Target, the bacterial copper-sensing transcriptional repressor CsoR: MQPDHKTSALNRLKTVRGHLDGVIAMVEDDRYCPEIMKQVSALQGSLEKVNRVLLENHVETCVLHAVAEGRTAQIVDELMETLRYTPVATGPTHEETHD

Starting minibinder: SDPLKELIALLSEKKAELIARLRRRIREGDDDGDDDGDDDDSIDSLIAQIILLDEILDKLIKAAQQ

Backbone model:
């Protein structure tokens, strides 16, 4: 993984970990569930940003691999499968807007 | 022989395929409502894949012009 993408993903994940600890405390304190749900939704958005950093790094890796080895068709197929299963990109926001 | 241009060409073909699948899905409705995951992607999934792929292509095309 490229160093700048690794640092970005780690920092975002550490922030998510701290936020999640806060949400765990809200559940332990028996807080109003809609308040907890708002925090869970914020965590999902934060994780989406992590997934975008990882996807960006993967695309850069695919380019380097194609330049070095020339197995471009296989690399494209693998990338398309990754896009298909990137849940943060197709996330709950789309499902929630069907109201 | 240029691997970057070949990558761009292949990804452009995949984008065109996704667009065709999206148009078909919109015309026919969501045939894959049983959520088995092995069939055609949902309309929302196709839209997301096209958006991501377009962003990737834009980045790669700019890199090829340098």
């Amino acid at each position: 993984m490229q160093p700048d993408h690794k640092t970005s993903a780690l920092n975002r994940l550490k922030t998510v970990r701290g936020h999640l600890d806060g949400v765990i405390a809200m559940v332990e304190d028996d807080r109003y569930c809609p308040e907890i749900m708002k925090q869970v939704s914020a965590l999902q958005g934060s994780l989406e940003k992590v997934n975008r950093v990882l996807l960006e790094n993967h695309v850069e890796t695919c380019v380097l691999h194609a330049v070095a080895e020339g197995r471009t068709a296989q690399i494209v197929d693998e990338l398309m499968e990754t896009l298909r299963y990137t849940p943060v990109a197709t996330g709950p926001t789309h499902e929630e807007t069907h109201d | 022989s240029d691997p970057l241009k070949e990558l761009i060409a292949l990804l452009s073909e995949k984008k065109a395929e996704l667009i065709a699948r999206l148009r078909r899905r919109i015309r026919e409705g969501d045939d894959d409502g049983d959520d088995d995951g092995d069939d055609d992607d949902s309309i929302d999934s196709l839209i997301a894949q096209i958006i991501l792929l377009d962003e990737i292509l834009d980045k790669l095309i700019k890199a090829a012009q340098q």

All structures and outcomes described here are computed predictions, not measurements.

## Mutant 1

Next to the reference (the best design so far, initially the starting sequence), P3T+L7Y+Q49Y is predicted to bind far worse and is discarded. In the reference, binder P3 rests on target A66 and V67, L7 on target V63 and T72, and Q49 on target L83 and R84. The mutant cannot be placed reliably, possibly because the tyrosines crowd these sites.

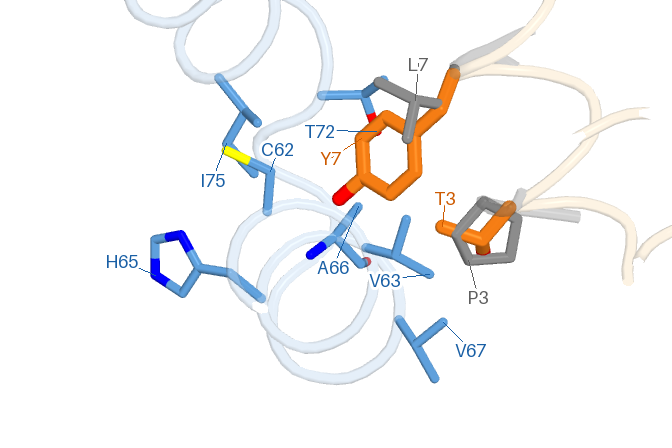
L7Y+P3T overlaid on the reference pose near target V63, A66, V67 and T72, with old side chains gray, new ones orange and target residues blue. Dashes in these pictures mark polar contacts in a single prediction; the description keeps to bonds found in a majority of the models.

## Mutant 2

With D44A+S45G+K59Y, the modelled grip is about the same, and the reference stands. In helix 2, binder K59 only grazes target E56 and E60, whereas Y59 lies against target V59 and E60 and hydrogen-bonds to the latter. Glycine at binder position 45 may offset this by loosening the helix.

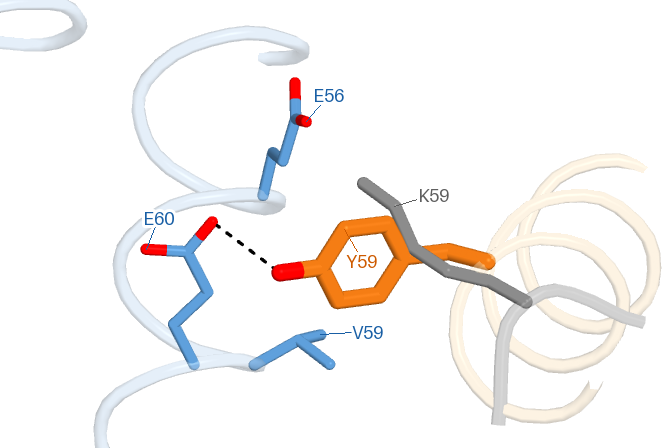
K59Y beside target E56, V59 and E60.

## Mutant 3

For L10D+L11N+D44R, predicted affinity drops sharply, and nothing is kept. On helix 1, binder L10 covers target T72, A73 and V76, and L11 meets target V76 and L79. No dependable binding mode remains, probably because polar side chains are costly to bury against this largely nonpolar surface.

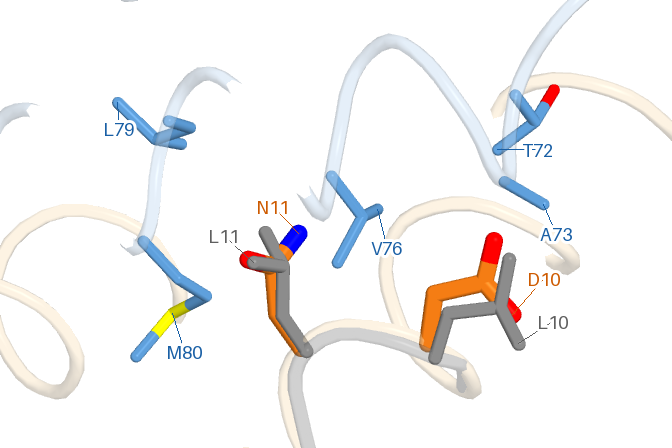
L10D+L11N overlaid on the reference pose, with target T72, A73, V76 and L79.

## Mutant 4

D44S+S45T+E55W is expected to leave binding about as tight and is not adopted. Binder E55 gives up its salt bridge to target R52, while the tryptophan leans on target L55 and E56, plausibly an even trade. Binder S44 and T45 make no lasting contact.

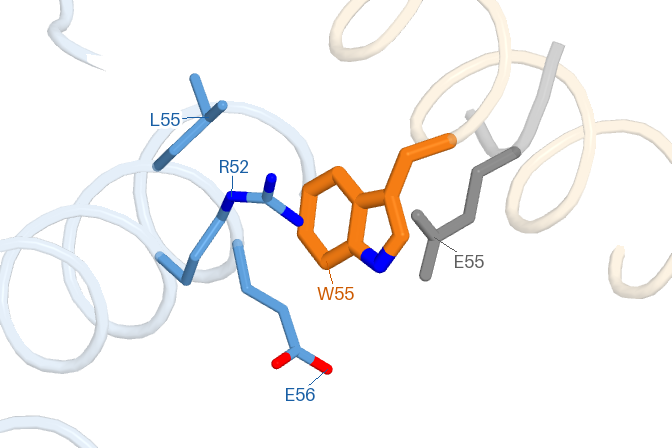
E55W beside target R52, L55 and E56.

## Mutant 5

Checked in silico, D39T+A48N+L52I looks like an upgrade and becomes the reference. Binder L52 contacts target R52, L55 and L83; I52 keeps target L83 and instead reaches V88 and T90 in a target loop. Binder I51 also meets target T90, and binder D40 gains a salt bridge to target R84. Engaging the loop may explain the gain, though no mutation is tested alone.

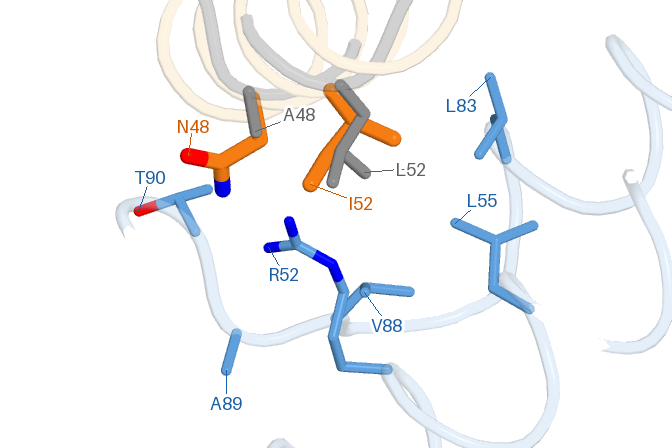
L52I+A48N with target R52, L55, L83, V88 and T90.

## Mutant 6

Compared with the reference, E6I+L10P+I52R is predicted to bind much worse and is rejected. Binder E6 and L10 normally meet the target helix around T72, but the mutant finds no convincing position. Proline likely distorts helix 1, while arginine would bring charge against nonpolar target L83 and V88.

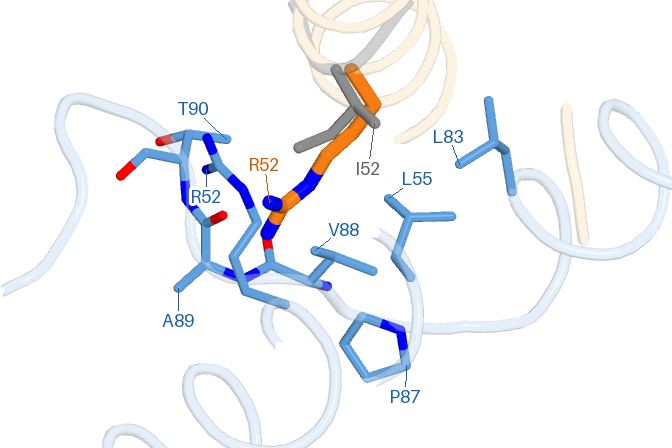
I52R overlaid on the reference pose near target R52, L83, V88 and T90.

## Mutant 7

With P3V+L7H+L10Y, the computed grip is far weaker, so the reference is unchanged. The original residues line the target surface from V63 to V76. The mutant's placement is uncertain; rigid, partly polar rings may fit poorly where the leucines sit.

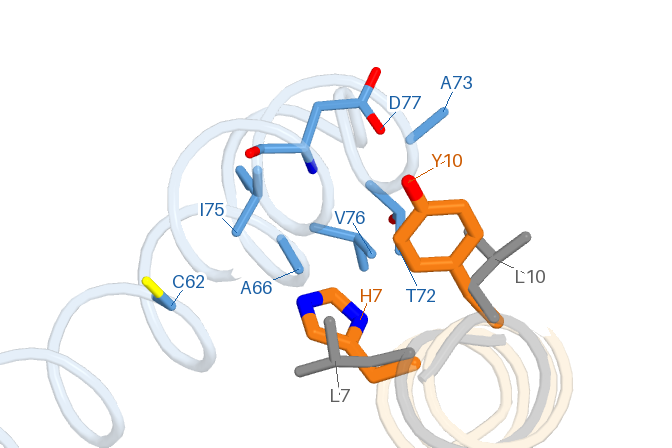
L7H+L10Y overlaid on the reference pose near target A66, T72, A73 and V76.

## Mutant 8

For I51K+K59Y+L60Y, predicted affinity improves, and all three mutations carry forward. Binder K51 still touches target T90, and Y59 exchanges a salt bridge with target E56 for packing against target V59 and E60. Where binder L60 only skims the surface, Y60 contacts target V59 and L64 and hydrogen-bonds to the V59 backbone. Since K59Y brings no net gain in mutant 2, Y60 is a plausible but unproven contributor.

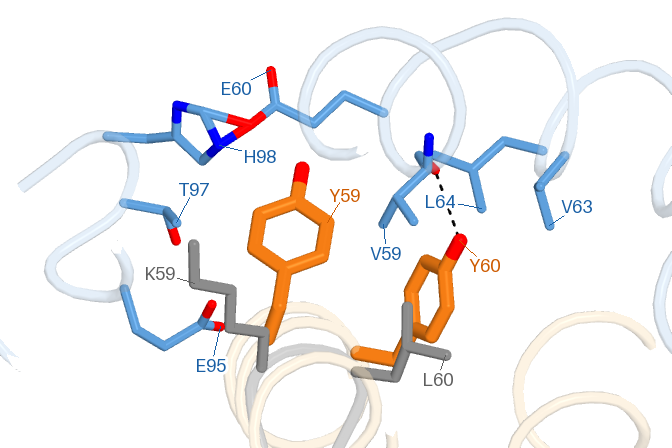
K59Y+L60Y against target V59, E60, V63 and L64.

## Mutant 9

K14S+D38V+D41T is expected to loosen binding and is dropped. Binder K14 lies across target V76 and M80 and pairs with target D77; the short serine retains only M80. In the binder loop, D41T removes a salt bridge to target R84. The lost charge pairs probably contribute to the decline.

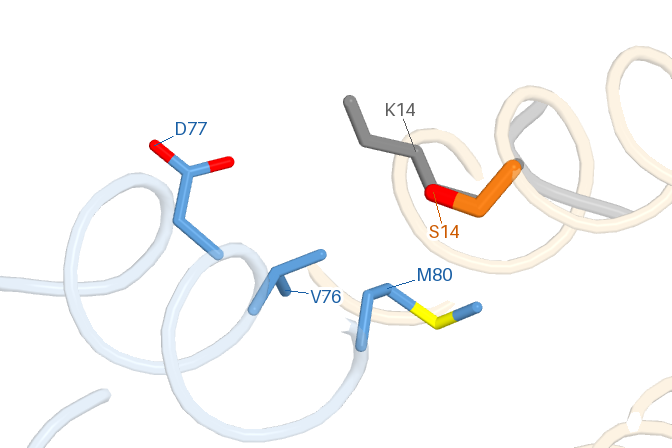
K14S with target V76, D77 and M80.

## Mutant 10

In silico, L10I+L18D+L53V looks like a large downgrade and is set aside. Binder I10 and V53 keep the leucines' partners, but D18 nearly loses target M80, and binder I56 loses target L79. A carboxylate likely suits the methionine poorly, and the β-branched replacements may also fit less well.

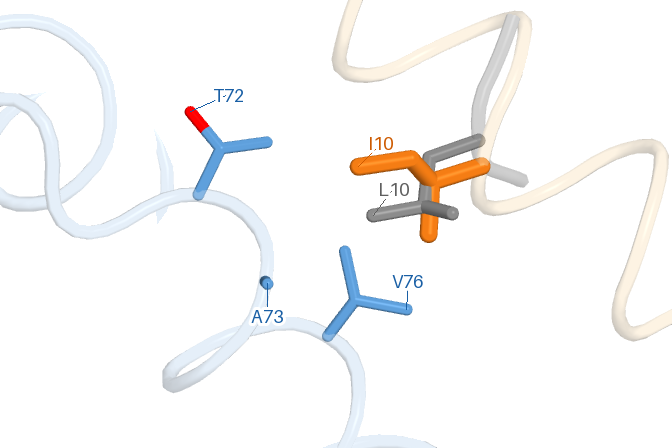
L10I against target T72, A73 and V76.

## Mutant 11

Relative to the reference, P3G+I43V+A64L is predicted to bind better and replaces it. Binder position 3 only brushes target V67 as either proline or glycine, and positions 43 and 64 in helix 2 have no persistent target partner. The contacts do not explain this gain.

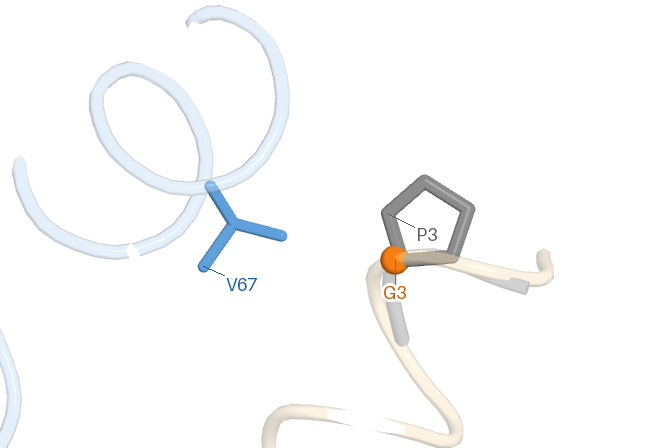
P3G near target V67.

## Mutant 12

With L18F+I56Y+Y59K, the modelled grip is far worse, and the reference holds. Binder L18 sits on target M80, I56 on target V59 and L79, and Y59 on target V59 and E60. The mutant yields no trustworthy complex. The new rings may overfill their sites, while lysine removes the tyrosine's broad packing surface.

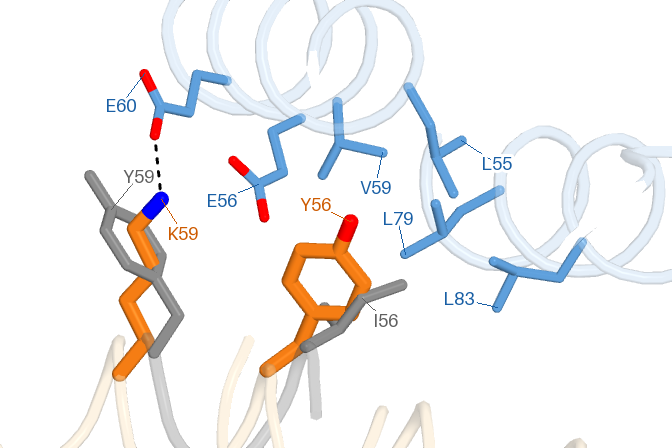
I56Y+Y59K with target V59, E60, L79 and L83.

## Mutant 13

For L10M+L11V+N48F, predicted affinity falls steeply, and none is retained. Binder M10 keeps the leucine's partners and F48 gains packing against target V88, but the shorter V11 hardly reaches target V76. Binder L7 and Y60 also lose target V67 and L64, respectively, suggesting a shifted fit that new contacts do not repay.

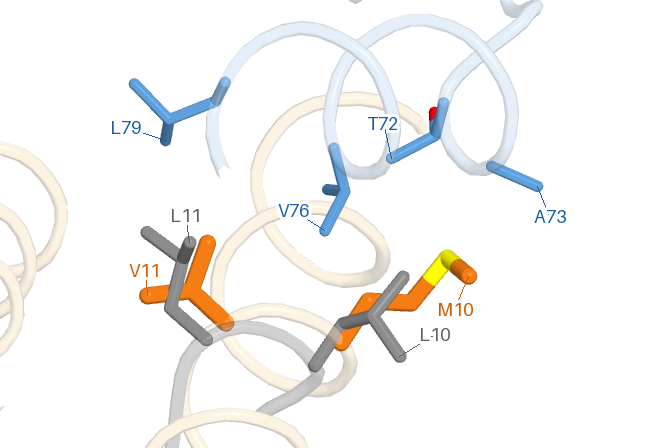
L10M+L11V against target T72, A73, V76 and L79.

## Mutant 14

L7K+K14W+Y60I is expected to leave binding much looser and is discarded. With no reliable structure, the causes are inferred: binder K7 would put charge against target V63 and V67, W14 cannot form the salt bridge to target D77, and I60 lacks the tyrosine's hydrogen-bonding hydroxyl.

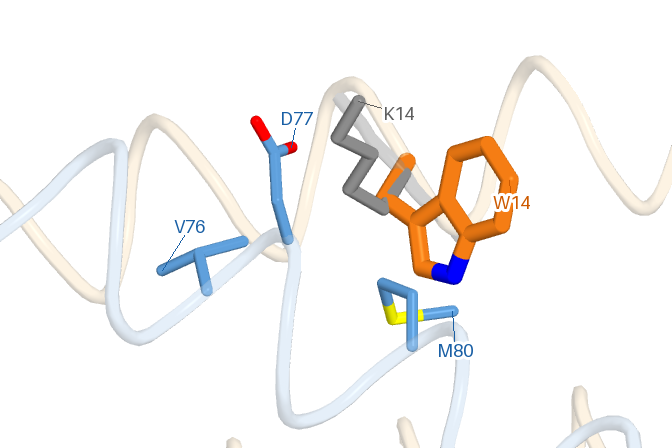
K14W overlaid on the reference pose beside target V76, D77 and M80.

## Mutant 15

By computation, N48Q+L53F+Y59E looks like a major downgrade and goes no further. Its bound position is unresolved. Binder F53 may be too bulky for the leucine's place against target M80, and E59 would replace a packed ring with a negative charge beside target E60.

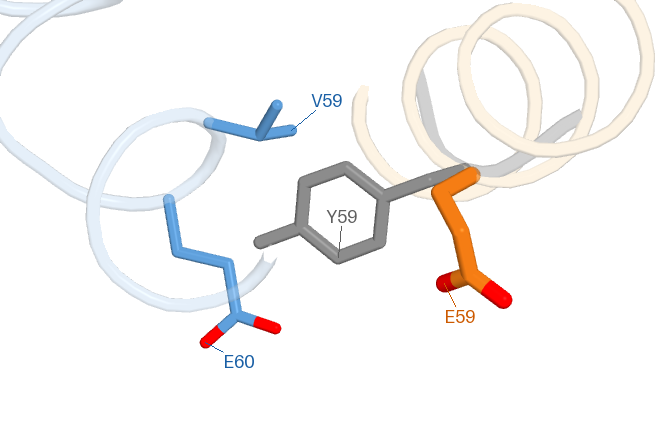
Y59E overlaid on the reference pose beside target V59 and E60.

## Mutant 16

Against the reference, K14W+Q49Y+Y60N is predicted to bind far worse and is rejected. It alters the binder's partners for target D77, for L83 and R84, and for V59 and L64, and no clear binding mode emerges. K14W and Q49Y each recur from an earlier large loss, but neither is isolated.

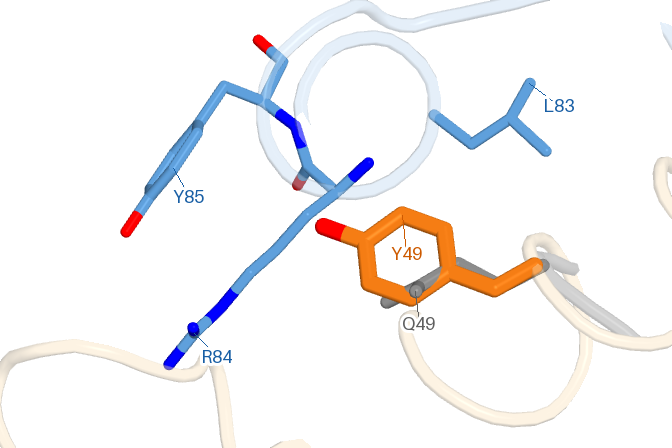
Q49Y overlaid on the reference pose near target L83, R84 and Y85.

## Mutant 17

With L18F+D38A+Y60F, the computed grip is much weaker, and the reference stays. Binder D38 has no regular target partner, which points to the other mutations, although the mutant's placement is unreliable. Binder F18 may crowd target M80, as is possible in mutant 12, and F60 has no hydroxyl to offer the target V59 backbone.

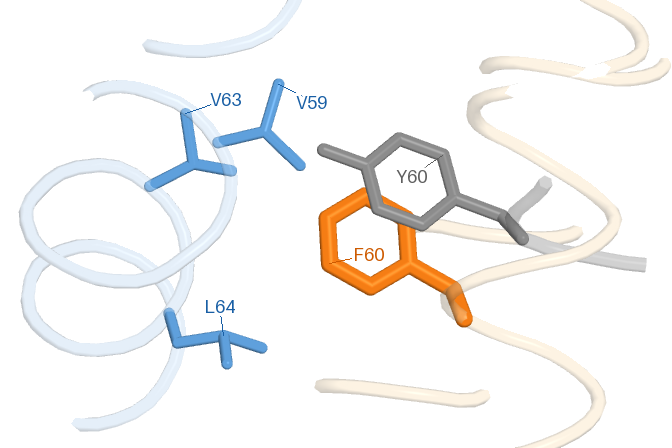
Y60F with target V59, V63 and L64.

## Mutant 18

For L10I+S45N+Y59T, predicted affinity worsens greatly, and the set is dropped. Binder I10 keeps its partners and N45 adds a hydrogen bond to the target R84 backbone. However, the small T59 loses target V59 and E60, and binder Y60 shifts from target L64 to V63. Lost aromatic packing may be responsible, as may L10I, which is shared with mutant 10.

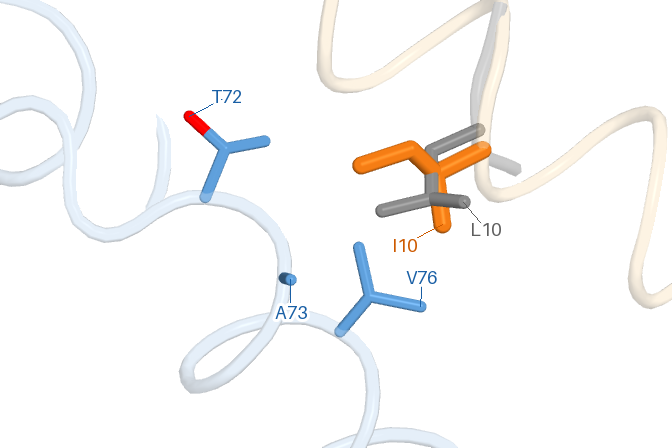
L10I beside target T72, A73 and V76.

## Mutant 19

E13A+K14R+D31E is expected to bind less tightly and is not kept. Binder R14 preserves the salt bridge to target D77 and contact with M80 but loses target V76, while binder positions 13 and 31 remain off the interface. Charge alone therefore seems insufficient at position 14.

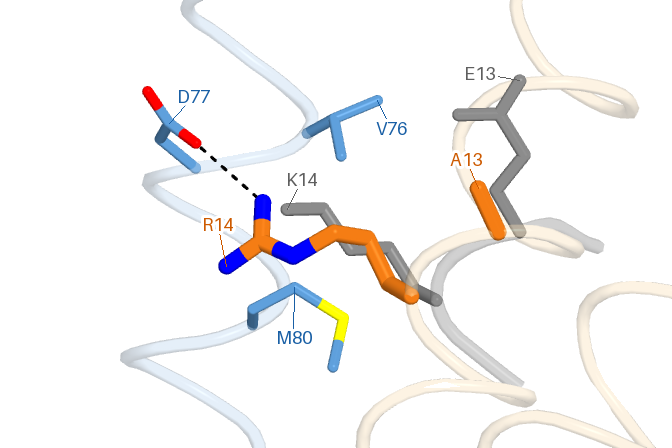
K14R+E13A with target V76, D77 and M80.

## Final design

The best design is mutant 11, which carries P3G+D39T+I43V+A48N+I51K+L52I+K59Y+L60Y+A64L. It is predicted to bind far better than the start, with a confidently modelled interface.

Final sequence: SDGLKELIALLSEKKAELIARLRRRIREGDDDGDDDGDTDDSVDSLINQIKILDEILDYYIKALQQ

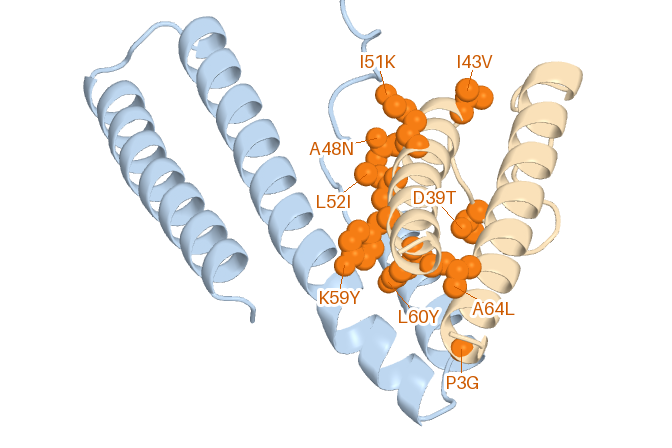
The final complex, with the target pale blue, the binder pale orange and side chains that differ from the start as orange spheres.

## What the predictions favor

On binder helix 1, the predictions favor leucines at 7, 10, 11 and 18, covering target V63, V67, T72, A73, V76 and M80. Lysine suits position 14, where it combines packing against target V76 with a salt bridge to D77. In the binder loop, an acidic residue at 41 complements target R84.

On helix 2, they favor Q49 against target L83 and R84, isoleucine at 52 toward target L83, V88 and T90, and aliphatic L53 and I56 against target M80, V59 and L79. Tyrosines at 59 and 60 cover target V59, E60 and L64, with Y60 adding a hydrogen bond to the target backbone. Binder E55 pairs with target R52 but appears replaceable by tryptophan.

The predictions disfavor charge or proline in the nonpolar positions, aromatic rings at binder 7, 10, 14, 18, 49, 53 or 56, and loss of either tyrosine. Even conservative replacements of binder L10 or K14 accompany weaker predicted binding. Because every mutant combines several mutations, these preferences for individual positions remain inferences.